Mutations in a nanobody modelled against a prophage MuSo1 transcriptional regulator

The target is the Cro/CI family transcriptional regulator of prophage MuSo1, from Gammaproteobacteria.

Target sequence: MDTLSDRLDELRGNLSYKALAELAGMSESGMRKYFPPFNSLPTIDKALRIARVFNVNLEWLATGQGPKHPEIDAELMARRDEFDEEYALIDGYHITVSAGHGAFNDDHEVKRKLAFRRKWLTFRKLTPDNLVVVFAKGDSMEPTIHSGDSILVDISKNQIEDGSIFVLRLGEELYAKRLQKNFDGGITIISDNRDDYPLQVVPASQLDSLAVIGKVVWAGHDFF

Starting nanobody, numbered sequentially along the chain: QVQLQESGGGLVQPGGSLRLSCAASGRTSGINAMSWFRQAPGKEREFVAVALGLFGRTFYADSVQGRFTVSRDDAKNTVYLQMNSLKPEDTAVYYCAISYNGYNENSYQYWGQGTQVTVSS

Predicted starting complex, target first:
């Protein structure tokens, strides 16, 4: 393989000149001239397009020197694959969940991600696609949840489990509250800060106004 | 009360595409889930897809994953189902449903009348 045209013809193999031209963003007639018997030299931009189609180094294509294929950053890709195998990235929304002051359903502009170990998620039977992170505001769930806490919510879990904490929607506002099913079919809404926040009872006839968004399964508290 | 009106059903050849629409009218504030279900003759109604208003999450039945796309336009209170690569097994009456609460099978309070989708050569 002594020339650029020879290397191109090897790379092309059974691929038609029309198909190659389409992949490289060129006319068929323009592509054909780089091959025997015409052997025209492509411009640098055209040679680069062809090199990208075949995933080869431009230096090798042009001169026959150096490695034929780009050095894939195999170490970077392996590190990324190891991370993705070990951790799931969970979307964090800039949404506050109120504990007594009403949450604003505002600003979705800033998203962040929190990494959780897949081993821990699997152990807890949590599916990453069903998880979101939101932020607590207020003190009604103290000492269990503090203002500013990150809250991991499983939005697939919207059936009430006695004594578990849920994110609720009342109108446009979100709340974190502990729920207890009552014998009569109603629900008791419990703020863990019981001294400052009385129990609230929702009778069975009014349950349609209560939207259960998901179950709180983890909270992270910063000590600053 | 909420009224749901489906449209976009019809006859299509295998491998073809259809787009279903369902417009909600009446009490539309606070809708949590807008979903599609389907029922073939002699079979139980089955879940197809759901679009959640909060967090923008979508979920699909395994049988349609990768072929169907659900979306919603909250300004129009409308849910869409883009159905691609249709198969004869997709032949069914497709129902739109909404829930203010969860998106479990038992959570849907309002249902449309359905639109027929037939996939046949």
């Amino acid at each position: 393989m002594d020339t650029l045209s020879d290397r191109l013809d090897e790379l092309r193999g059974n691929l038609s000149y029309k198909a190659l031209a389409e992949l490289a963003g060129m006319s068929e007639s323009g592509m054909r001239k780089y091959f025997p018997p015409f052997n025209s030299l492509p411009t640098i931009d055209k040679a680069l397009r062809i090199a990208r189609v075949f995933n080869v180094n431009l230096e090798w294509l042009a001169t026959g020197q150096g490695p034929k294929h780009p050095e894939i950053d195999a170490e970077l890709m392996a590190r990324r694959d190891e991370f993705d195998e070990e951790y799931a990235l969970i979307d964090g929304y800039h949404i506050t969940v109120s504990a007594g002051h009403g949450a604003f359903n505002d600003d979705h502009e800033v998203k962040r991600k929190l990494a959780f170990r897949r081993k821990w998620l699997t152990f807890r039977k949590l599916t990453p696609d069903n998880l979101v992170v939101v932020f607590a505001k207020g003190d009604s769930m103290e000492p269990t949840i503090h203002s500013g806490d990150s809250i991991l919510v499983d939005i697939s879990k919207n059936q009430i489990e006695d004594g578990s904490i849920f994110v609720l929607r009342l109108g446009e506002e979100l709340y974190a509250k502990r729920l207890q099913k009552n014998f009569d079919g109603g629900i008791t809404i419990i703020s863990d800060n019981r001294d400052d926040y009385p129990l609230q009872v929702v009778p069975a006839s009014q349950l349609d106004s209560l939207a259960v968004i998901g179950k709180v399964v983890w909270a992270g508290h910063d000590f600053f | 009360q909420v009224q749901l009106q489906e449209s976009g059903g019809g006859l299509v050849q295998p491998g073809g595409s259809l787009r279903l629409s369902c417009a909600a009218s009446g009490r539309t504030s606070g809708i949590n889930a807008m979903s599609w279900f389907r029922q073939a003759p002699g079979k139980e109604r089955e879940f197809v897809a759901v679009a959640l208003g909060l967090f923008g999450r979508t979920f699909y039945a395994d049988s349609v994953q990768g072929r169907f796309t659900v979306s919603r336009d909250d300004a129009k209170n409308t849910v869409y189902l883009q159905m691609n690569s249709l198969k004869p097994e997709d032949t069914a009456v497709y129902y739109c449903a909404i829930s203010y609460n969860g998106y479990n099978e038992n959570s849907y309070q309002y249902w449309g009348q359905g639109t027929q989708v037939t996939v046949s050569s």

Nothing here is measured in the laboratory: every structure and outcome is a computational prediction.

The first design carries the nanobody mutations Phe59Leu and Asn104His and ranks far lower than the start, which remains the working design. Phe59 in CDR2 originally rests against target Asn130 and Ile155, while Asn104 in CDR3 hydrogen-bonds to target Asn158. The mutant cannot be placed reliably, and the two effects cannot be separated.

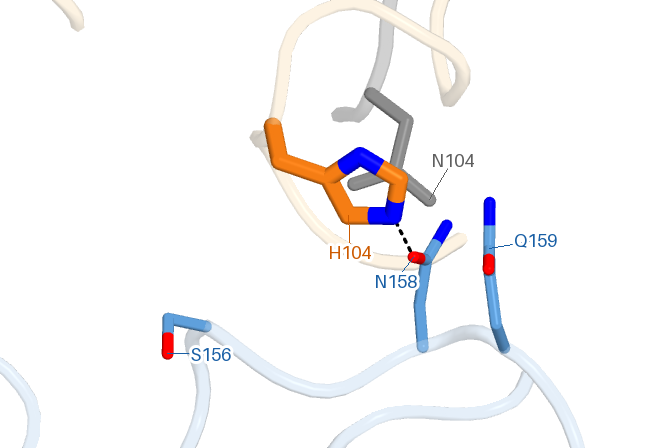
Asn104His is shown near target Ser156, Asn158 and Gln159, with the old side chain gray, the new one orange and target residues blue. Here and below, any dashes link polar atoms that lie close in one sampled model; the text goes by what most predictions agree on, which may be fewer bonds.

Leu54Met with Tyr100Trp leaves the ranking about the same and is not kept. In CDR2, Met54 retains leucine's contact with target Leu174 but trades target Ile213 for Phe104. In CDR3, Tyr100 only grazes target Ala211, whereas Trp100 hydrogen-bonds through its backbone to target Arg169.

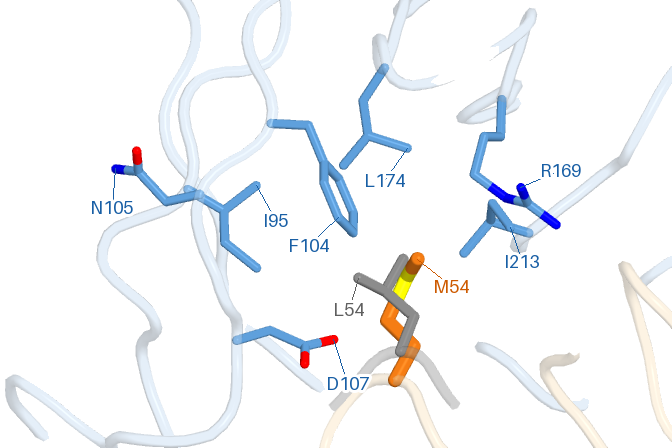
Leu54Met is shown with target Phe104, Leu174 and Ile213.

Combining Leu54Ile and Tyr103Asp gives a far poorer predicted binder, with no dependable placement. Tyr103 in CDR3 normally lies against target Ile155 and Ser156 and hydrogen-bonds to their backbone. A short, charged aspartate may be unable to cover that surface, although isoleucine's altered branching beside target Leu174 and Ile213 could also matter.

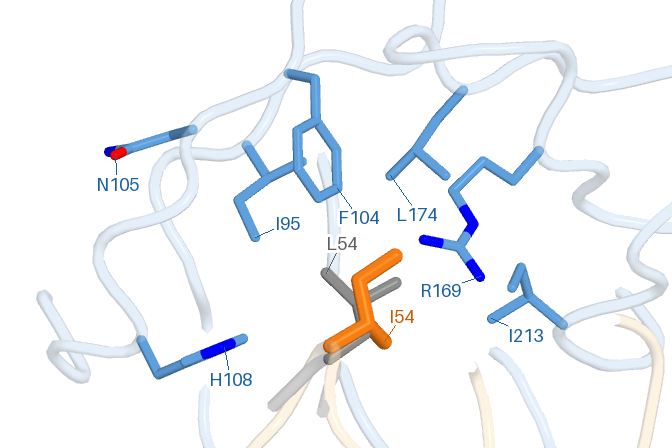
Leu54Ile is shown among target Ile95, Phe104, Leu174 and Ile213.

The design with Phe55Leu and Arg57Lys, both in CDR2, ranks much lower. Phe55 occupies a hydrophobic patch of target Tyr93, Ile95, Val132, Val134 and Ile155. Arg57 forms a salt bridge with target Asp91 and hydrogen-bonds to the backbone of target Asp129 and Leu131. Leucine may underfill the patch, but the mutant's contacts are uncertain and neither change is tested alone.

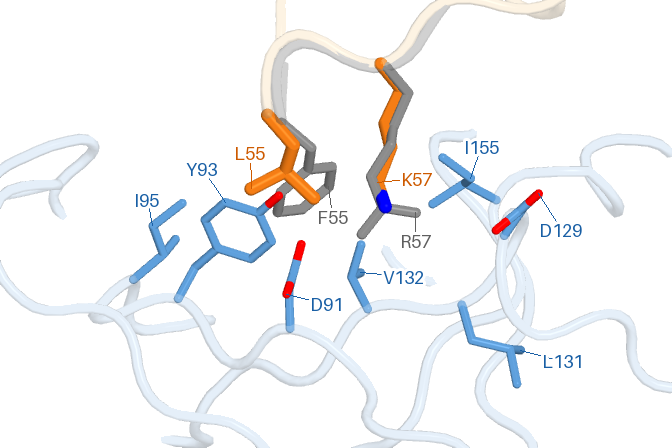
Phe55Leu and Arg57Lys are overlaid on the earlier pose, near target Asp91, Tyr93, Asp129 and Val132.

Phe59Met plus Tyr100Leu ranks lower. Aliphatic side chains replace the ring on target Asn130 and Ile155 and the ring near target Ala211. Loss of a flat packing face is a possible cause, though no trustworthy complex emerges to show it.

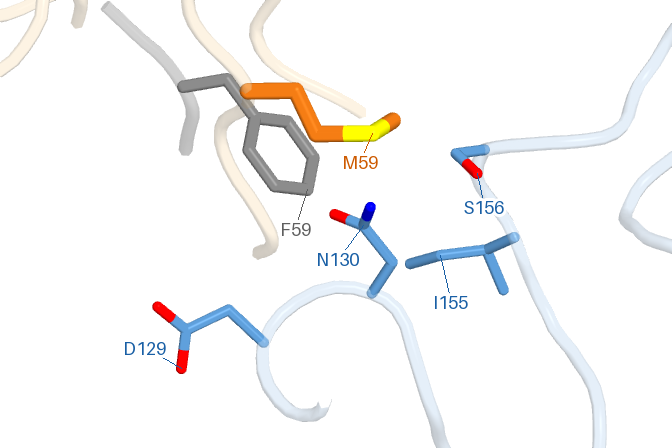
Phe59Met is shown beside target Asp129, Asn130, Ile155 and Ser156.

With Phe55Tyr and Asn104Leu, the nanobody is a far poorer predicted binder and has no settled position. Tyrosine would bring a hydroxyl into the hydrophobic patch around Phe55, and leucine's side chain cannot reproduce the hydrogen bond from Asn104 to target Asn158. Either mismatch could be responsible.

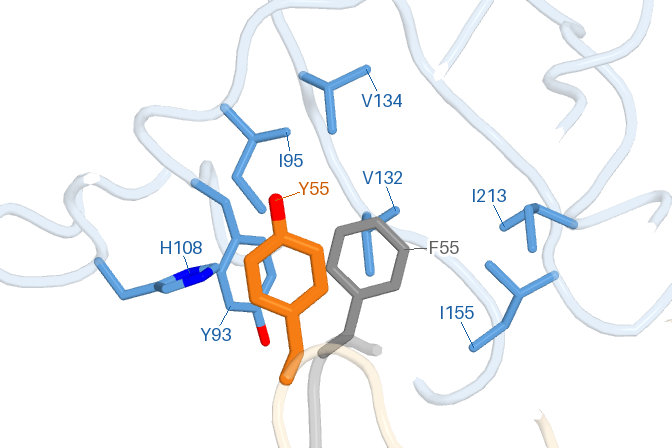
Phe55Tyr is overlaid on the earlier pose, among target Tyr93, Ile95, Val132, Val134 and Ile155.

Gly53Ser alone ranks about level with the working design and is not carried forward. This CDR2 glycine has no consistent target contact, while serine hydrogen-bonds to target Arg169. An added hydrogen bond is therefore not always a net gain.

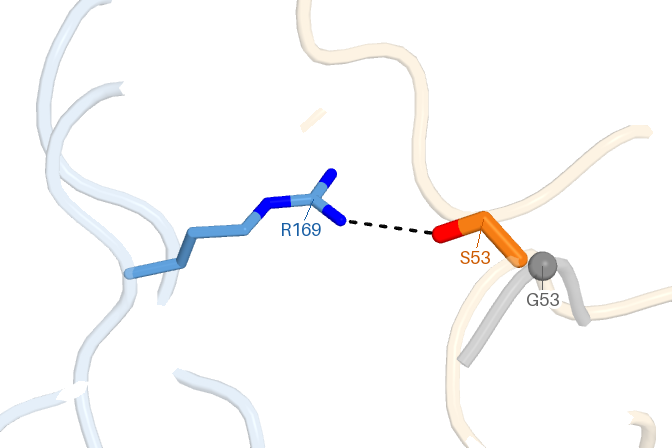
Gly53Ser is shown with target Arg169.

Pairing Leu54Met with Arg57Tyr lowers the ranking sharply, and the binding geometry is unresolved. Because Met54 is tolerated alongside Trp100, suspicion falls on Tyr57, whose neutral ring cannot replace arginine's salt bridge to target Asp91 and may not reach the backbone of target Asp129.

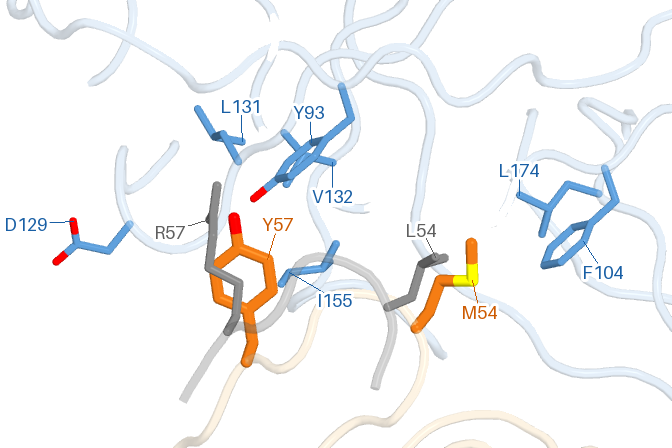
Arg57Tyr and Leu54Met are shown with target Phe104, Asp129, Leu131, Ile155 and Leu174.

Phe59Ser with Tyr100Phe is a much poorer predicted binder whose contacts cannot be assigned. Serine removes the ring that covers target Asn130 and Ile155. This seems likelier to matter than losing a hydroxyl from the lightly engaged Tyr100.

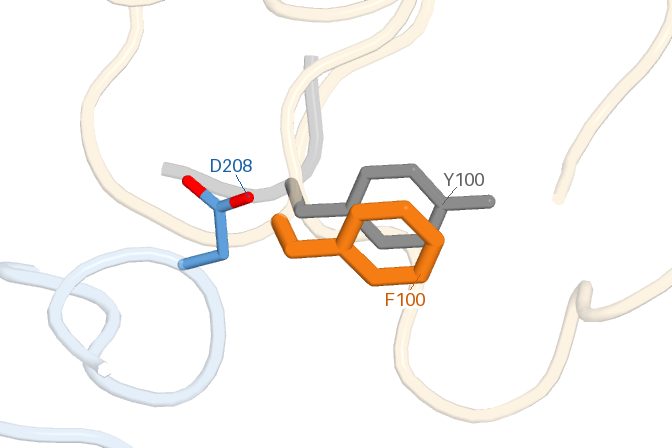
Tyr100Phe is shown near target Asp208.

Phe59Tyr and Asn101Phe together rank far lower. Asn101 in CDR3 skims target Asp208, Leu210, Ala211 and Val212, where a bulky ring may not fit. The new hydroxyl at binder position 59 could also be unfavorable, and no reliable structure distinguishes these explanations.

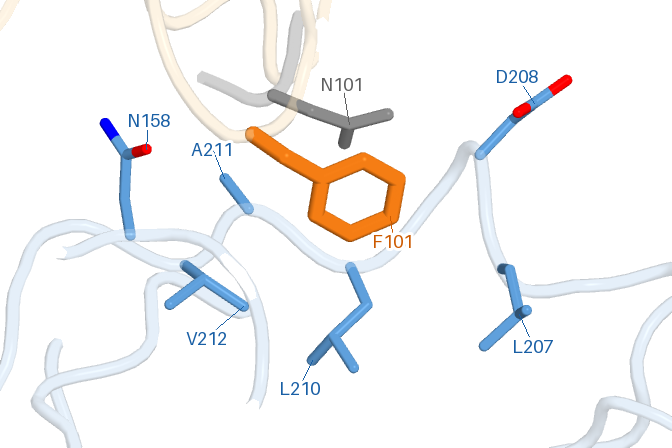
Asn101Phe is shown beside target Asp208, Leu210, Ala211 and Val212.

The single mutation Gly102Trp yields a poorer predicted binder, so the start is still the working design. Gly102 in CDR3 lightly brushes target Asn158 and Val212. The mutant's placement is uncertain, but tryptophan may crowd this space or distort the loop.

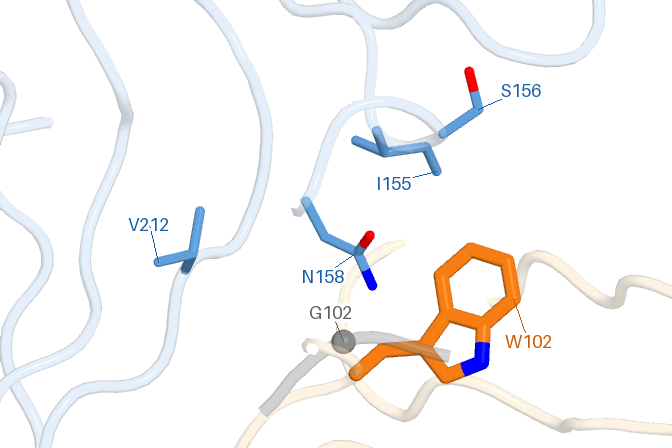
Gly102Trp is shown with target Ile155, Ser156, Asn158 and Val212.

Asn32His, in CDR1, ranks higher and becomes the working design. Both side chains make only glancing contact with target Ile213, so local contacts do not explain the gain. Elsewhere, binder Leu54 now meets target Phe104, and binder Asn101 hydrogen-bonds to the backbone of target Val212, suggesting an indirect effect on how the loops sit.

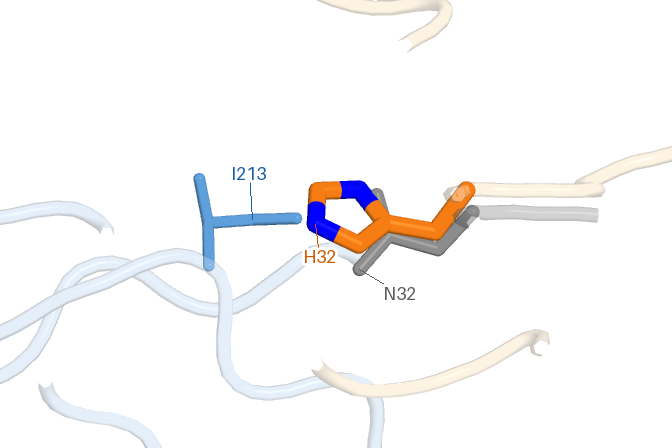
Asn32His is shown next to target Ile213.

Adding Arg57Lys and Tyr103Trp makes a better predicted binder, and both are kept. Lys57 preserves the hydrogen bond to the target Asp129 backbone and the contact with Ile155, but loses arginine's links to target Asp91 and Leu131. Tyr103, which in the working design hydrogen-bonds to target Asn130 and touches Ile155 and Ser156, gives way to a tryptophan lying on target Ser156 and Asn158.

The nanobody also shifts: its Phe59 moves from target Asp129 onto Asn130, Ile155 and Ser156, and its Asn101 loses the bond to target Val212. Neither mutation can be credited alone. However, the salt bridge is dispensable here, which points to Phe55Leu as the likelier problem in its earlier pairing with Arg57Lys.

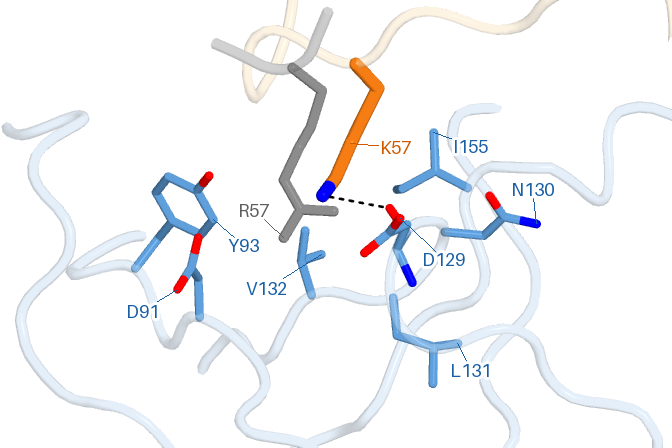
Arg57Lys is shown with target Asp91, Asp129, Leu131 and Ile155.

Gly53Ser with Asn101Thr ranks higher, and both join the working design. Ser53 again gains a hydrogen bond to target Arg169. Whereas Asn101 touches target Asp208 and bonds to its backbone, Thr101 does the same with target Leu207 and adds a backbone-to-backbone hydrogen bond with target Val212. Binder Arg27 gains a salt bridge and a hydrogen bond with target Asp208, and binder His32 reaches target Ala211, while the backbone of binder Tyr100 releases Arg169. The earlier neutral result for Gly53Ser hints that threonine contributes, but the surrounding sequence has since changed.

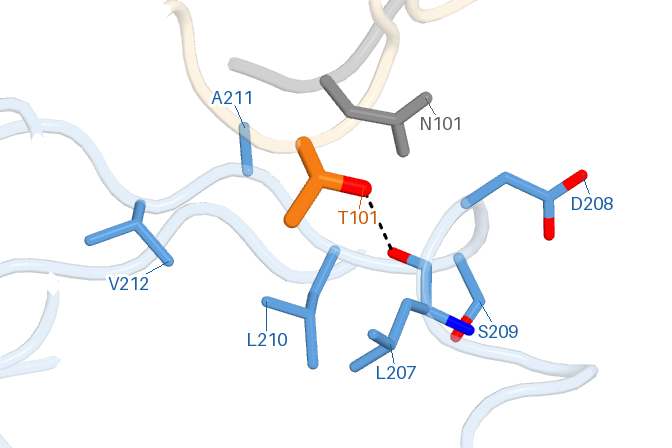
Asn101Thr is shown along target Leu207 to Val212.

Tyr100Ala and Thr101Tyr produce a far poorer predicted binder. Ala100 still touches target Asp208 and adds a backbone-to-backbone hydrogen bond with target Ala211. Tyr101 contacts target Ile160, Leu207 and Val212 but lacks threonine's hydrogen bonds. Binder Arg27 also loses its bond to the Asp208 backbone, and binder Asn104 its packing against target Asn158. As with Phe101, a large ring may disturb this polar fit, though neither case isolates it.

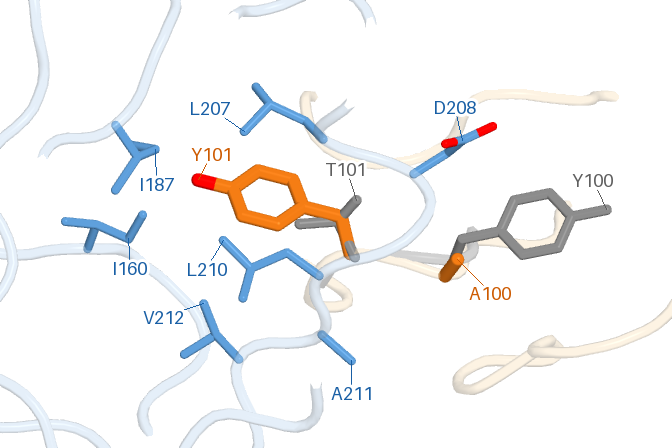
Thr101Tyr and Tyr100Ala are shown near target Ile160, Leu207, Asp208, Ala211 and Val212.

The design carrying Ser53Lys and Tyr100Val ranks much lower. Lys53 loses serine's hydrogen bond to target Arg169 and finds no lasting partner, plausibly because it is long and shares arginine's positive charge. Val100 gives up tyrosine's contact with target Asp208 and bonds to Arg169 through its backbone. As the nanobody repositions, its Thr101 meets target Ala211, but its Arg27 and His32 lose their links to Asp208 and Ala211, respectively.

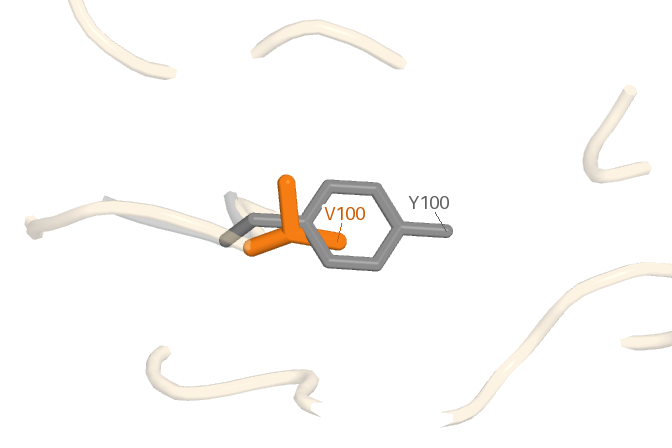
Tyr100Val is shown with the old binder overlaid on the new pose and no target residue near enough to draw.

Ser29Glu with Gly102Thr is a better predicted binder and is retained. Neither serine nor glutamate at CDR1 position 29 engages the target steadily. Gly102 has no stable contact in the working design either, whereas Thr102 sits against target Val212. Threonine may fill a space too small for tryptophan, although an indirect contribution from Glu29 cannot be excluded.

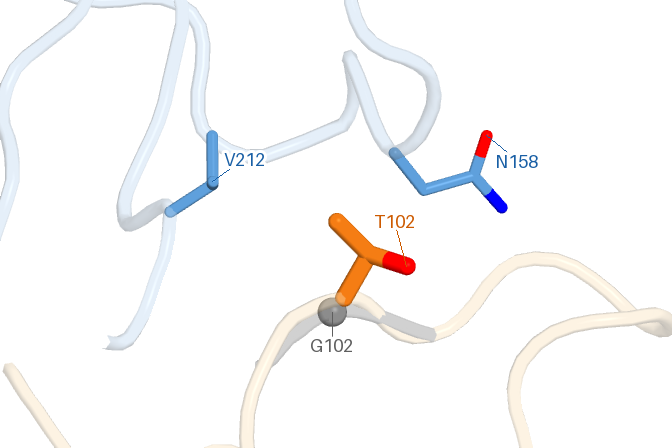
Gly102Thr is shown with target Asn158 and Val212.

This last design is the best overall and ranks far higher than the start, with a confidently predicted interface. It carries Ser29Glu, Asn32His, Gly53Ser, Arg57Lys, Asn101Thr, Gly102Thr and Tyr103Trp.

Final nanobody: QVQLQESGGGLVQPGGSLRLSCAASGRTEGIHAMSWFRQAPGKEREFVAVALSLFGKTFYADSVQGRFTVSRDDAKNTVYLQMNSLKPEDTAVYYCAISYTTWNENSYQYWGQGTQVTVSS

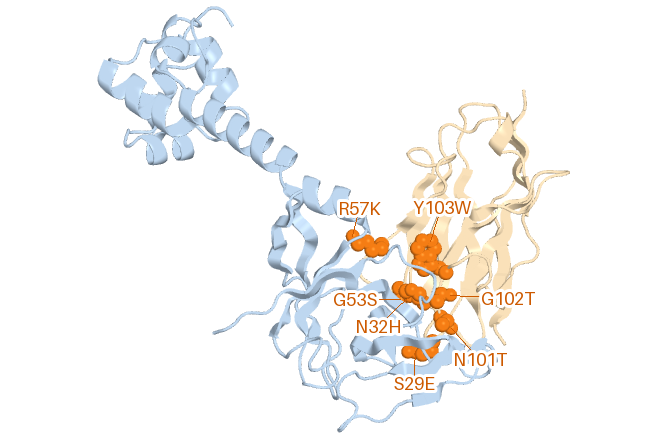
The final complex is shown with the target pale blue, the binder pale orange and side chains that differ from the start as orange spheres.

For this target, the predictions favor a hydrophobic CDR2: Phe55 in the patch around target Tyr93 and Val132, Phe59 against target Asn130 and Ile155, and leucine or methionine at position 54 beside target Leu174. Binder position 57 suits lysine or arginine, which can reach the backbone of target Asp129, and position 53 accommodates a small residue beside target Arg169.

In CDR3, they favor compact threonines at 101 and 102 along target Leu207 and Val212, an aromatic ring at 103 on target Ser156, and Asn104 at target Asn158. In CDR1, His32 near target Ala211 and Ile213 is the only gain traced to a single mutation, and Arg27 pairs with target Asp208, which binder Tyr100 also contacts.

The predictions disfavor tryptophan at binder position 102. With the caution that the evidence comes from paired mutations, they also argue against replacing Phe55, Phe59 or Asn104, and against large rings at 101, aliphatic residues at 100, lysine at 53, tyrosine at 57 and aspartate at 103.